# Reading a Nanobody Interface on a Bacillaceae PRC-Barrel Protein

## The starting design and how it sits

Our target is a PRC-barrel domain-containing protein from Bacillaceae, and the sequence shown may be just one domain of it. The binder is a nanobody, a single antibody domain that reads its target mainly through three loops, CDR1, CDR2 and CDR3. Both chains are numbered sequentially from their first residue.

Target sequence: MRTFSLLKGLPVYSHDGKQLGNVVDLLVQEDGKVASIVVEGKRLFQRDTFIPIESVLSFDNDGITISSSTTKYSTRQEKNTHYLNTHHSLAKKFVKSENGEVLGILEDVFFQEELGTIEGYKITDGFFSDISDGKKVIKSNDFTVNKDTIIFKAKRK

Starting binder: QVQLVESGGGLVQAGDSLTLSCAASGRGFIIKRMGWFRQHPGKEREFVASIDWKSGSTYYADSVKGRFTISRDDVKNMVYLQMNSLKPEDTAVYYCAARAYVEDPDGGGDDIYWGQGTQVTVSS

The predicted pose of the binder on its target:
């Protein structure tokens, strides 16, 4: 249970076992911190809810359990966050280094044991995706985002 | 923002047919689902019908199955409710609803939009 691809679609439960919906996305900050889990509700005309990452009690292959101490769920995207998977998401953007080198397209992200911070960014070579294994990993790093591009800061070694 | 405008309501006789229309307009939105709710005097809004925009899958309340048909024009961003075999108990204000994504620097995401409603009155 290490990637967003495995997290997507998992049920989300309150701590008393009631299913609130299913994971459809994460909201992430430009320092790689996860701000919220985006949950699609069960009703046809229901806003997505944004559950703060601090409300997560457990996370496994069968779902996510959240704290009942959360008294309300936000229906509004937090400022300075980005969708990982849906809408104008990070997952479909080109990735560049701060020096202008094109690294590929963001394919997935992975976490250690907890969802709090992205451990790494999986990058694929967009024009060789069918033919080559040009996958790269960018470890936890700060980035900026524009319309079509993610720019990771250069790290000194 | 998404703006929804209903039309086609009116006064009809029991057994008659009526078609409601709803147009969605605005900037930078993607419709996920549209549908109709209705509100009887003194009651809460109740679901009538919906259509998923991409798949075209339809859903109906039991009280209208077989009599009402929802459809869409995805080029014009329009949804329609064909109401056949109308009954006095169908008398209500009918509201168009949309679930749509709107890009907004202050907090975009999927949201629910409502029209102003159109009155349908079915006399016996």

Everything here about structure and binding is a computed estimate, and only experiments could confirm it.

In the starting model, the binder sits mostly on target loops. Look first at the greasy patch, target Leu44 and Phe45. Binder Arg33, Phe37, Phe47, Ser50, Tyr59, Ala97 and Ile112 all lie against one or both of them. Around that patch the target is charged. Binder Arg99 forms salt bridges with target Glu40 and Asp48, and binder Asp111 forms one with target Arg47. At the far side, binder Tyr101 rests on target His87, Glu103 hydrogen-bonds to His88, and the backbone of Gly108 reaches Gln77 and Tyr83.

We now change this binder a pair of residues at a time, always working from the parent, the best design so far. Try to call each one before you hear the result.

## Gly108→Glu + Asp111→Phe

Adding Gly108→Glu + Asp111→Phe to the binder should make binding much weaker. Both positions are in CDR3. In the parent, Gly108 uses its backbone to hydrogen-bond with target Gln77 and Tyr83, while Asp111 pairs with target Arg47. The variant's modelled pose is too uncertain to read new contacts from. A likely factor is charge, since Phe cannot replace the salt bridge to Arg47, but the two mutations came together and we can't divide the blame. The parent stays as it was.

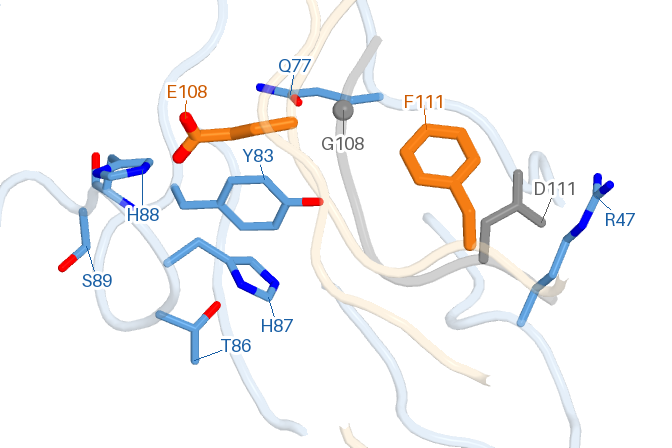
Gly108→Glu + Asp111→Phe, with the variant laid onto the earlier design's pose (old side chains gray, new ones orange) near target residues including Arg47, Gln77, Tyr83 and His87 in blue. Each close-up shows one of several predicted models, with close polar atoms joined by dashes; the text counts only contacts that most of the models share.

## Asp106→Ser + Gly107→Leu

Asp106→Ser + Gly107→Leu likely leaves complex formation unaffected. These CDR3 residues only graze the target in the parent, Asp106 near Gln77 and Lys79, Gly107 near Gln77. Their replacements make no lasting contact at all. Elsewhere there is a trade: binder Lys32 gains a salt bridge with target Asp48 and Arg99 a hydrogen bond to the backbone of Gln46, while Gly108 loses its backbone bonds to Gln77 and Tyr83. Perhaps these gains and losses roughly cancel. The parent is kept.

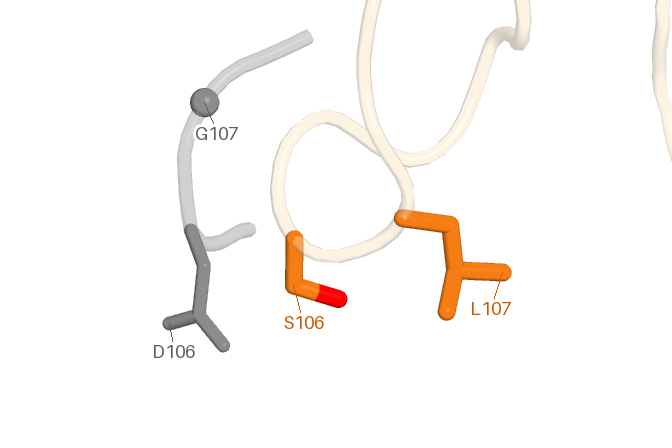
Asp106→Ser + Gly107→Leu, with the old binder laid onto the new pose; no target residue is close enough to be drawn.

## Asp104→Ser + Asp110→Asn

Carrying Asp104→Ser + Asp110→Asn, the binder is predicted to attach to the target less firmly. Asp104 has no steady partner in the parent. Asp110, also in CDR3, hydrogen-bonds to target His87 but sits close to target Asp48, another negative charge. You might expect Asn, which is neutral, to ease that repulsion. The prediction goes the other way, and with no trustworthy pose for the variant, the contacts don't tell us why. The parent is unchanged.

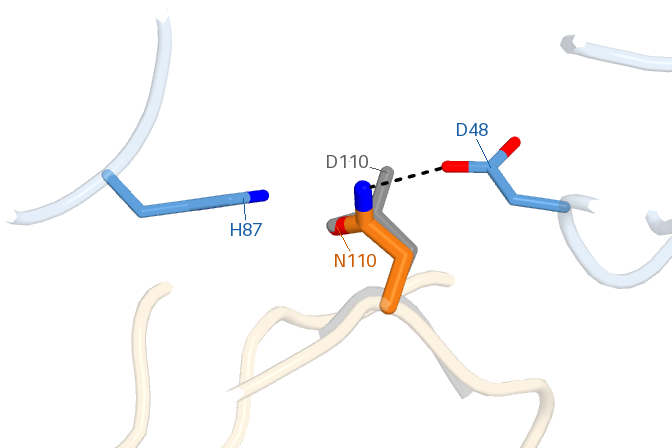
Asp110→Asn beside target Asp48 and His87.

## Tyr101→Leu + Gly107→Val

The modelling suggests that Tyr101→Leu + Gly107→Val, versus the parent, greatly loosens binding to the target. Tyr101, in CDR3, lies against target His87, and Gly107 only brushes Gln77. The variant's pose can't be relied on, so its contacts are unknown. One plausible reason is that Leu is greasy but not aromatic, and so a poorer neighbor for His87. Gly107→Val may matter too; nothing here separates them. Neither mutation is carried forward.

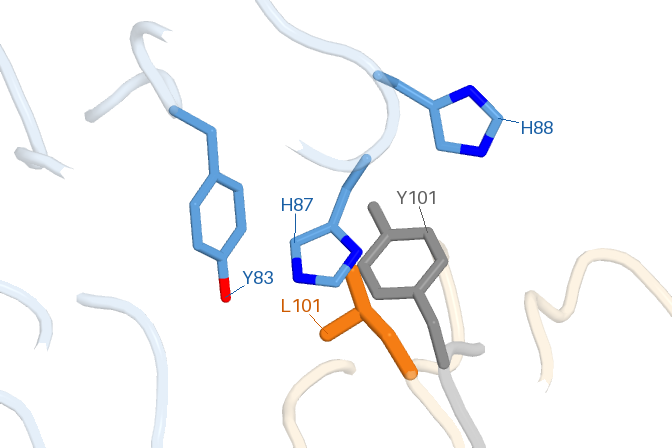
Tyr101→Leu near target Tyr83, His87 and His88.

## Ile30→Thr + Tyr101→Trp

Ile30→Thr + Tyr101→Trp in the binder: likely a far better binder than the parent. Residue 30, in CDR1, has no steady target contact before or after. Trp101 is another matter. It keeps His87, adds contact with target Tyr83 and His88, and hydrogen-bonds to Tyr83.

Other contacts shift as well. Lys32 now pairs with target Asp48, Arg33 with Glu40, and Arg99 hydrogen-bonds to the backbone of Gln46, while Gly108 loses its bond to Tyr83. The Lys32 and Arg99 gains also appeared with Asp106→Ser + Gly107→Leu, without a predicted benefit there. So the larger aromatic side chain of Trp is a reasonable suspect, though not an isolated one. Both mutations join the parent.

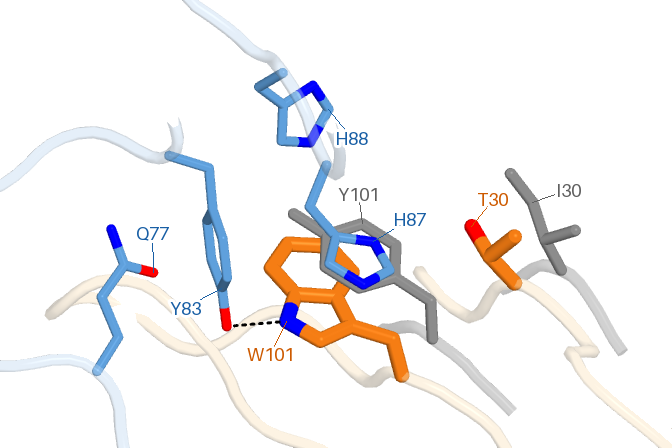
Ile30→Thr + Tyr101→Trp near target Gln77, Tyr83, His87 and His88.

## Lys32→Arg + Asp110→Asn

Adding Lys32→Arg + Asp110→Asn to the binder should make binding much weaker. In the new parent, CDR1 Lys32 has a salt bridge with target Asp48 and both touches and hydrogen-bonds to His87. Arg32 holds on to none of this. Asp110 had been lying against Arg47 and Asp48, with a hydrogen bond to the Asp48 backbone; Asn110 keeps only a hydrogen bond to Asp48.

The disturbance spreads: Arg99 loses Glu40, Trp101 its hydrogen bond to Tyr83, and Glu103 its bond to His88. Arg carries the same charge as Lys, so charge alone is apparently not enough at position 32. The parent stands.

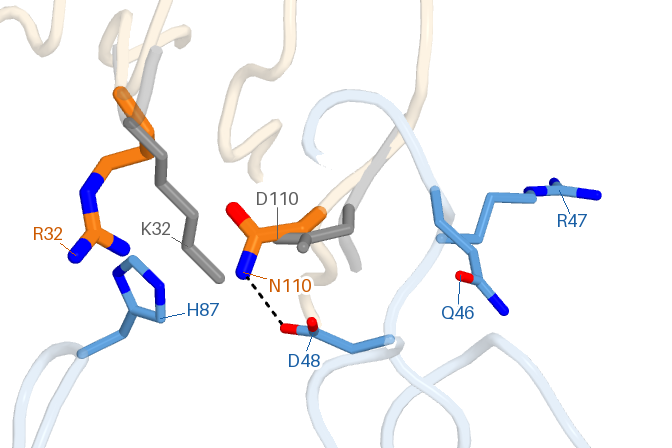
Lys32→Arg + Asp110→Asn near target Gln46, Arg47, Asp48 and His87.

## Lys32→Ser + Ala97→His

Lys32→Ser + Ala97→His likely disfavors complex formation, and strongly. Here Lys32 again starts with its salt bridge to target Asp48 and its contacts with His87, and Ala97, in CDR3, lies against target Phe45. The variant gives no dependable pose. Ser has no positive charge to offer Asp48, which probably hurts, but His97 is also bulkier and more polar than Ala, so the loss can't be pinned on one position. The parent remains.

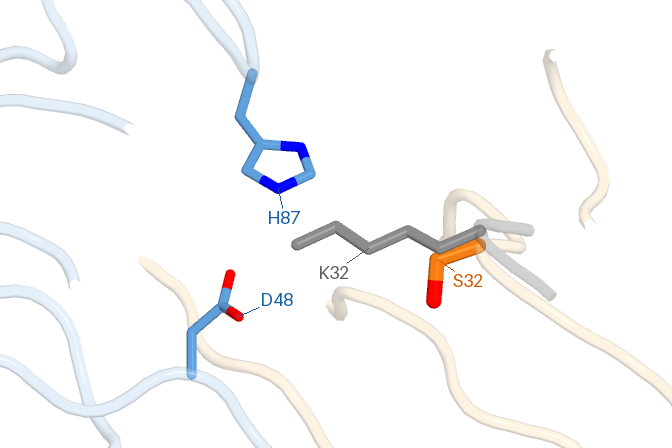
Lys32→Ser near target Asp48 and His87.

## Arg33→Glu + Tyr59→Gly

Carrying Arg33→Glu + Tyr59→Gly, the binder is predicted to attach to the target more firmly. Does that surprise you? In the parent, CDR1 Arg33 pairs with target Glu40, hydrogen-bonds to the Leu44 backbone and touches Leu44 and Phe45. Glu33 gives up the salt bridge, but hydrogen-bonds to the backbone of Phe45 and still rests on that residue. Tyr59, in CDR2, leaves Leu44, and Gly59 touches nothing steadily.

Around them, Ser50 picks up Leu44, and Arg99 moves from Glu40 to Phe45 and Gln46, while Ile112 lets go of Gln46. These contacts only partly explain the gain, and we can't say which mutation brings it. Both are carried forward.

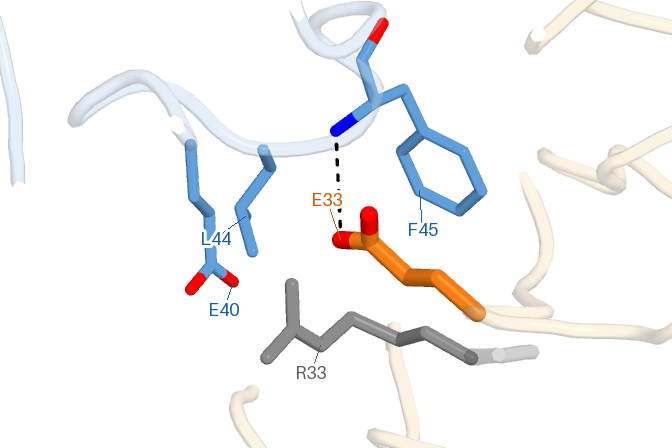
Arg33→Glu near target Glu40, Leu44 and Phe45.

## Gly107→Thr + Gly108→Gln

The modeled complex suggests that Gly107→Thr + Gly108→Gln, versus the parent, loosens binding to the target. Gly107 barely meets Gln77, and Thr107 makes no steady contact. Gln108 keeps a backbone-to-backbone hydrogen bond with target Gln77 and lays its side chain on that residue too.

Arg99 even regains a salt bridge with Glu40. On the other side of the ledger, binder Asp106 leaves target Lys79, Asp111 loses its salt bridge with Arg76, and Asp52 ends up near Glu40, like charge facing like. Poorer charge pairing may outweigh the extra local contact. The parent is kept.

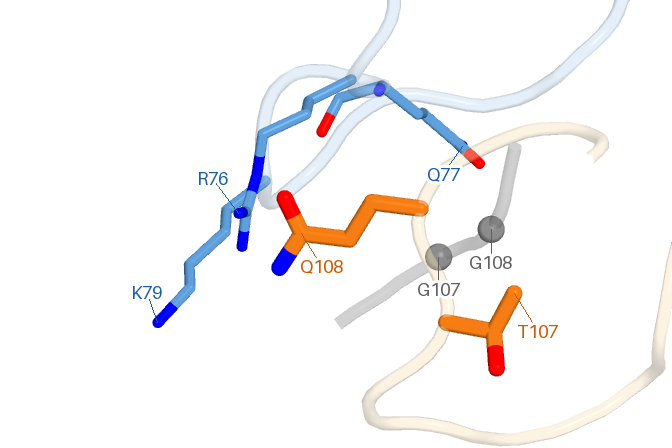
Gly107→Thr + Gly108→Gln near target Arg76, Gln77 and Lys79.

## Gly35→Thr + Asp111→Thr

Gly35→Thr + Asp111→Thr in the binder: likely a much poorer binder than the parent. Gly35, in CDR1, makes only slight contact with target Phe45. Asp111 now has salt bridges with two target residues, Arg47 and Arg76. No clear pose emerges for the variant, but Thr is uncharged and cannot form either salt bridge, which likely contributes. Extra bulk at position 35 could also play a part. Neither mutation is kept.

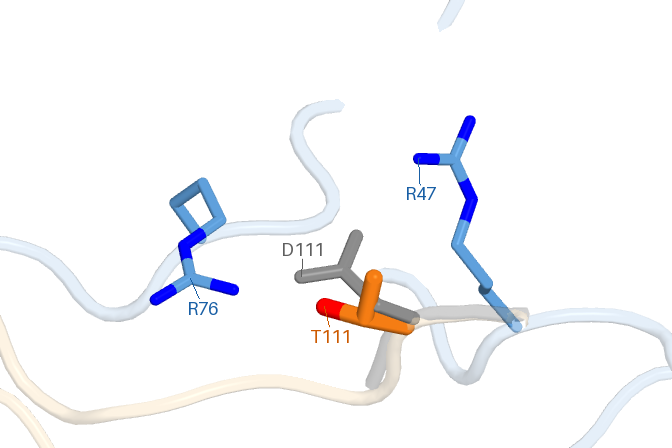
Asp111→Thr, with the variant laid onto the earlier design's pose, near target Arg47 and Arg76.

## Arg99→Leu + Asp111→Gly

Adding Arg99→Leu + Asp111→Gly to the binder should make binding much weaker. Parent Arg99 does several jobs: it lies on target Phe45 and Gln46, hydrogen-bonds to the Gln46 backbone, and pairs with Asp48. Leu99 still covers Phe45 and Gln46, and reaches Arg47, but the polar contacts are gone. Gly111 hardly meets Arg47 and has lost both salt bridges.

Lys32 also drops its hydrogen bond to His87, Ser50 leaves Leu44, and Asp110 leaves Asp48. Losing charge at both positions is the likely problem, in proportions we can't assign. The parent doesn't change.

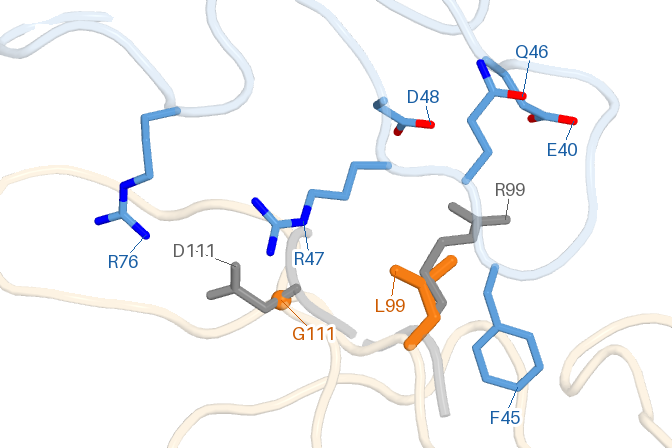
Arg99→Leu + Asp111→Gly near target Glu40, Phe45, Gln46, Arg47, Asp48 and Arg76.

## Ala97→Val + Pro105→Glu

Ala97→Val + Pro105→Glu likely favors complex formation. Both sit in CDR3. Val97 lies against target Phe45, just as Ala97 did, and residue 105 has no steady contact before or after. Nearby, the backbone of Val102 gains a hydrogen bond to target Arg76, while Asp111 loses its salt bridge with that same Arg76.

Val is a little larger than Ala and just as nonpolar, so it may cover Phe45 better. That is an inference, and a contribution from Glu105 can't be excluded. Both mutations enter the parent.

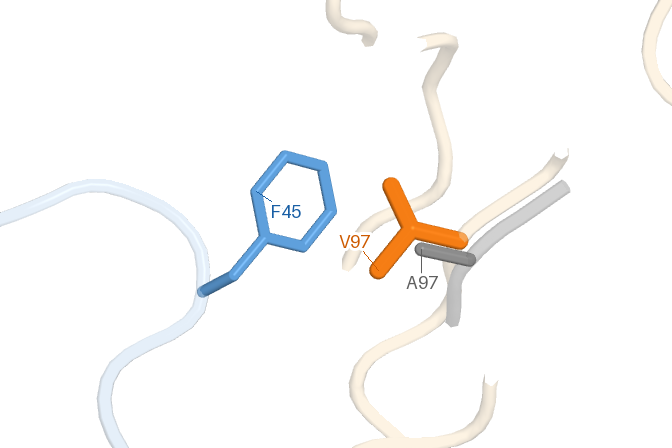
Ala97→Val near target Phe45.

## Trp101→Gln + Ile112→Thr

Carrying Trp101→Gln + Ile112→Thr, the binder is predicted to attach to the target far less firmly. Trp101 is the residue lying against target Tyr83, His87 and His88, with a hydrogen bond to Tyr83. Ile112, at the end of CDR3, covers Phe45 and Arg47. The new pose is too poorly defined to show what replaces these contacts. Both mutations swap a large nonpolar surface for a smaller, more polar one, which probably suits these neighbors less well. The parent holds.

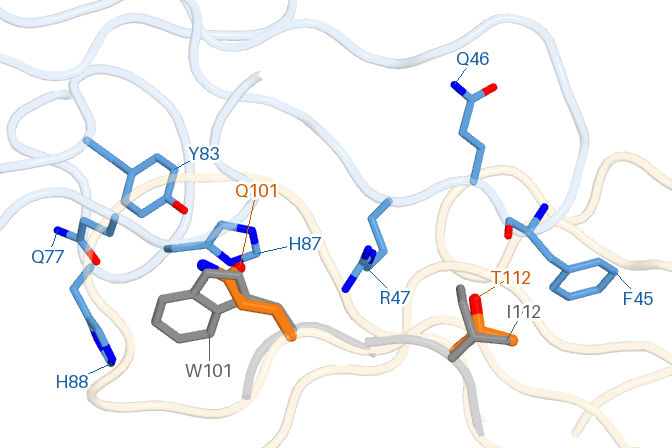
Trp101→Gln + Ile112→Thr, with the variant laid onto the earlier design's pose, near target residues including Phe45, Arg47, Tyr83, His87 and His88.

## Arg99→Tyr + Val102→Ile

The modelling suggests that Arg99→Tyr + Val102→Ile, versus the parent, greatly loosens binding to the target. Arg99 is still touching Phe45 and Gln46, bonding to the Gln46 backbone and pairing with Asp48. Val102 contributes its backbone bond to Arg76. We have no reliable view of the variant's contacts. Tyr lacks the positive charge that pairs with Asp48, a likely part of the loss, though Val102→Ile is not cleared. The parent stays put.

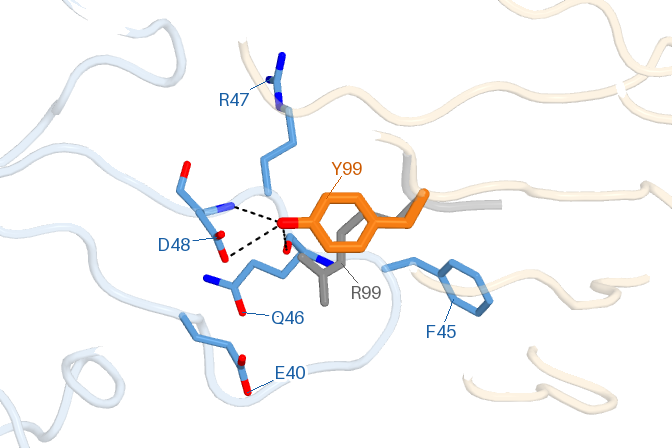
Arg99→Tyr near target Glu40, Phe45, Gln46, Arg47 and Asp48.

## Ala98→Ser + Gly108→Val

Ala98→Ser + Gly108→Val in the binder: likely a much poorer binder than the parent. Ala98 has a faint contact with target Phe45, which Ser98 loses. Val108, judged alone, looks busy: it keeps its backbone bonds to Gln77, adds one to Tyr83, and touches Tyr83 and His87. Asp110 also gains a backbone bond with Thr75.

But Trp101 loses both its contact and its hydrogen bond with Tyr83, and Lys32 loses its salt bridge with Asp48. Perhaps the bulk of Val108 comes at Trp101's expense. The parent is retained.

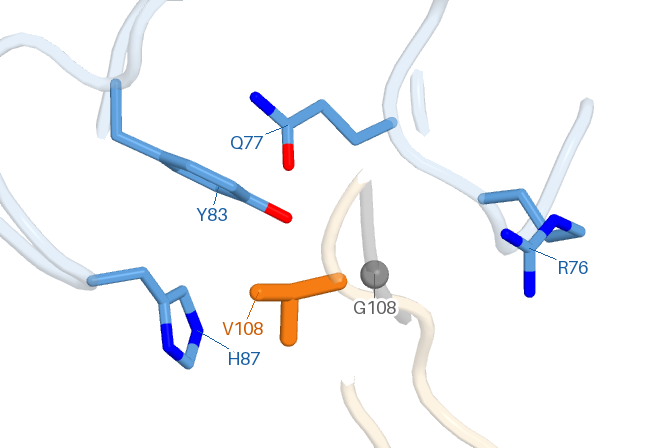
Gly108→Val near target Arg76, Gln77, Tyr83 and His87.

## Arg99→Lys + Asp110→Tyr

Adding Arg99→Lys + Asp110→Tyr to the binder should make binding much weaker. Lys99 keeps a good deal: the salt bridge with Asp48, the bond to the Gln46 backbone and contact with Gln46. It loses Phe45. Tyr110 swaps Arg47 and the Asp48 backbone bond for contact with and a hydrogen bond to His87, while still touching Asp48.

Ile112 gains Gln46, yet Lys32 loses Asp48, Ser50 loses Leu44, and Trp101 loses its bond to Tyr83. Since Lys preserves the charge at 99, charge alone doesn't seem to rescue this pair. The parent is unchanged.

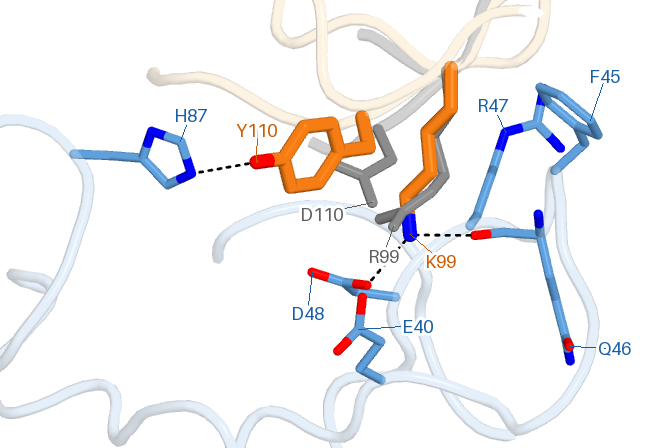
Arg99→Lys + Asp110→Tyr near target Glu40, Phe45, Gln46, Arg47, Asp48 and His87.

## Ser50→Ile + Val97→Phe

Ser50→Ile + Val97→Phe likely disfavors complex formation, again strongly. Ser50, in CDR2, lies against target Leu44 and Phe45, and Val97 against Phe45. Both replacements are larger and nonpolar, which sounds right for a greasy patch. The variant's pose is too unsettled to inspect, but there may simply be too little room for the added bulk. The parent carries through.

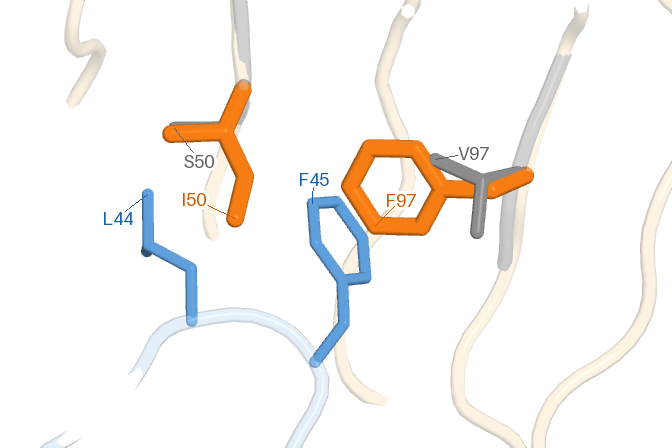
Ser50→Ile + Val97→Phe, with the variant laid onto the earlier design's pose, near target Leu44 and Phe45.

## The design that stands

The overall best is therefore the parent formed by Ala97→Val + Pro105→Glu. Relative to the start it carries Ile30→Thr, Arg33→Glu, Tyr59→Gly, Ala97→Val, Tyr101→Trp and Pro105→Glu. It is predicted to bind far better than the starting design, through a confidently modelled interface.

Final binder: QVQLVESGGGLVQAGDSLTLSCAASGRGFTIKEMGWFRQHPGKEREFVASIDWKSGSTGYADSVKGRFTISRDDVKNMVYLQMNSLKPEDTAVYYCVARAWVEDEDGGGDDIYWGQGTQVTVSS

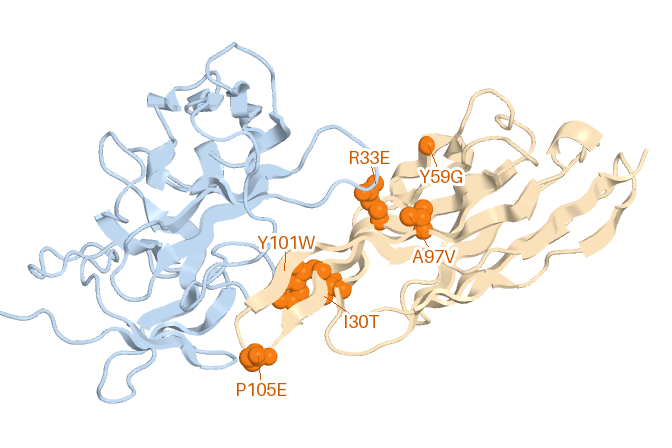
The whole final complex, target in pale blue and binder in pale orange, with the side chains that differ from the start shown as orange spheres.

## What this target wants from a binder

The predictions favor a binder that matches three neighborhoods on the target. The first is the greasy patch, Leu44 and Phe45. Small or medium side chains seem to suit it at binder positions 50 and 97: Ser50 stays, Val97 is in the best design, and His or Phe at 97 came with large predicted losses. Ile112 also covers Phe45, and the one variant to replace it fared badly, alongside the loss of Trp101.

The second is the charged rim. Here the predictions favor Lys32 and Arg99 facing target Asp48, and Asp111 facing Arg47. Every replacement tried at these three positions came with a predicted loss, including swaps that kept the positive charge. Asp110 also looks worth keeping, despite its closeness to Asp48. A salt bridge to Glu40 seems dispensable, since the parent improved while losing it.

The third is the aromatic corner of Tyr83, His87 and His88. A large aromatic at 101 is favored, with Trp ahead of Tyr and both Leu and Gln linked to large losses. Keep Gly108 beside it: Glu, Gln and Val were all predicted to do worse there, even when they added contacts.

Hold these lessons with some caution, because every mutation was tested with a partner. The safest reading is to avoid crowding Phe45, stripping charge from the rim, or disturbing Trp101, and to judge a new contact by what the rest of the interface gives up for it.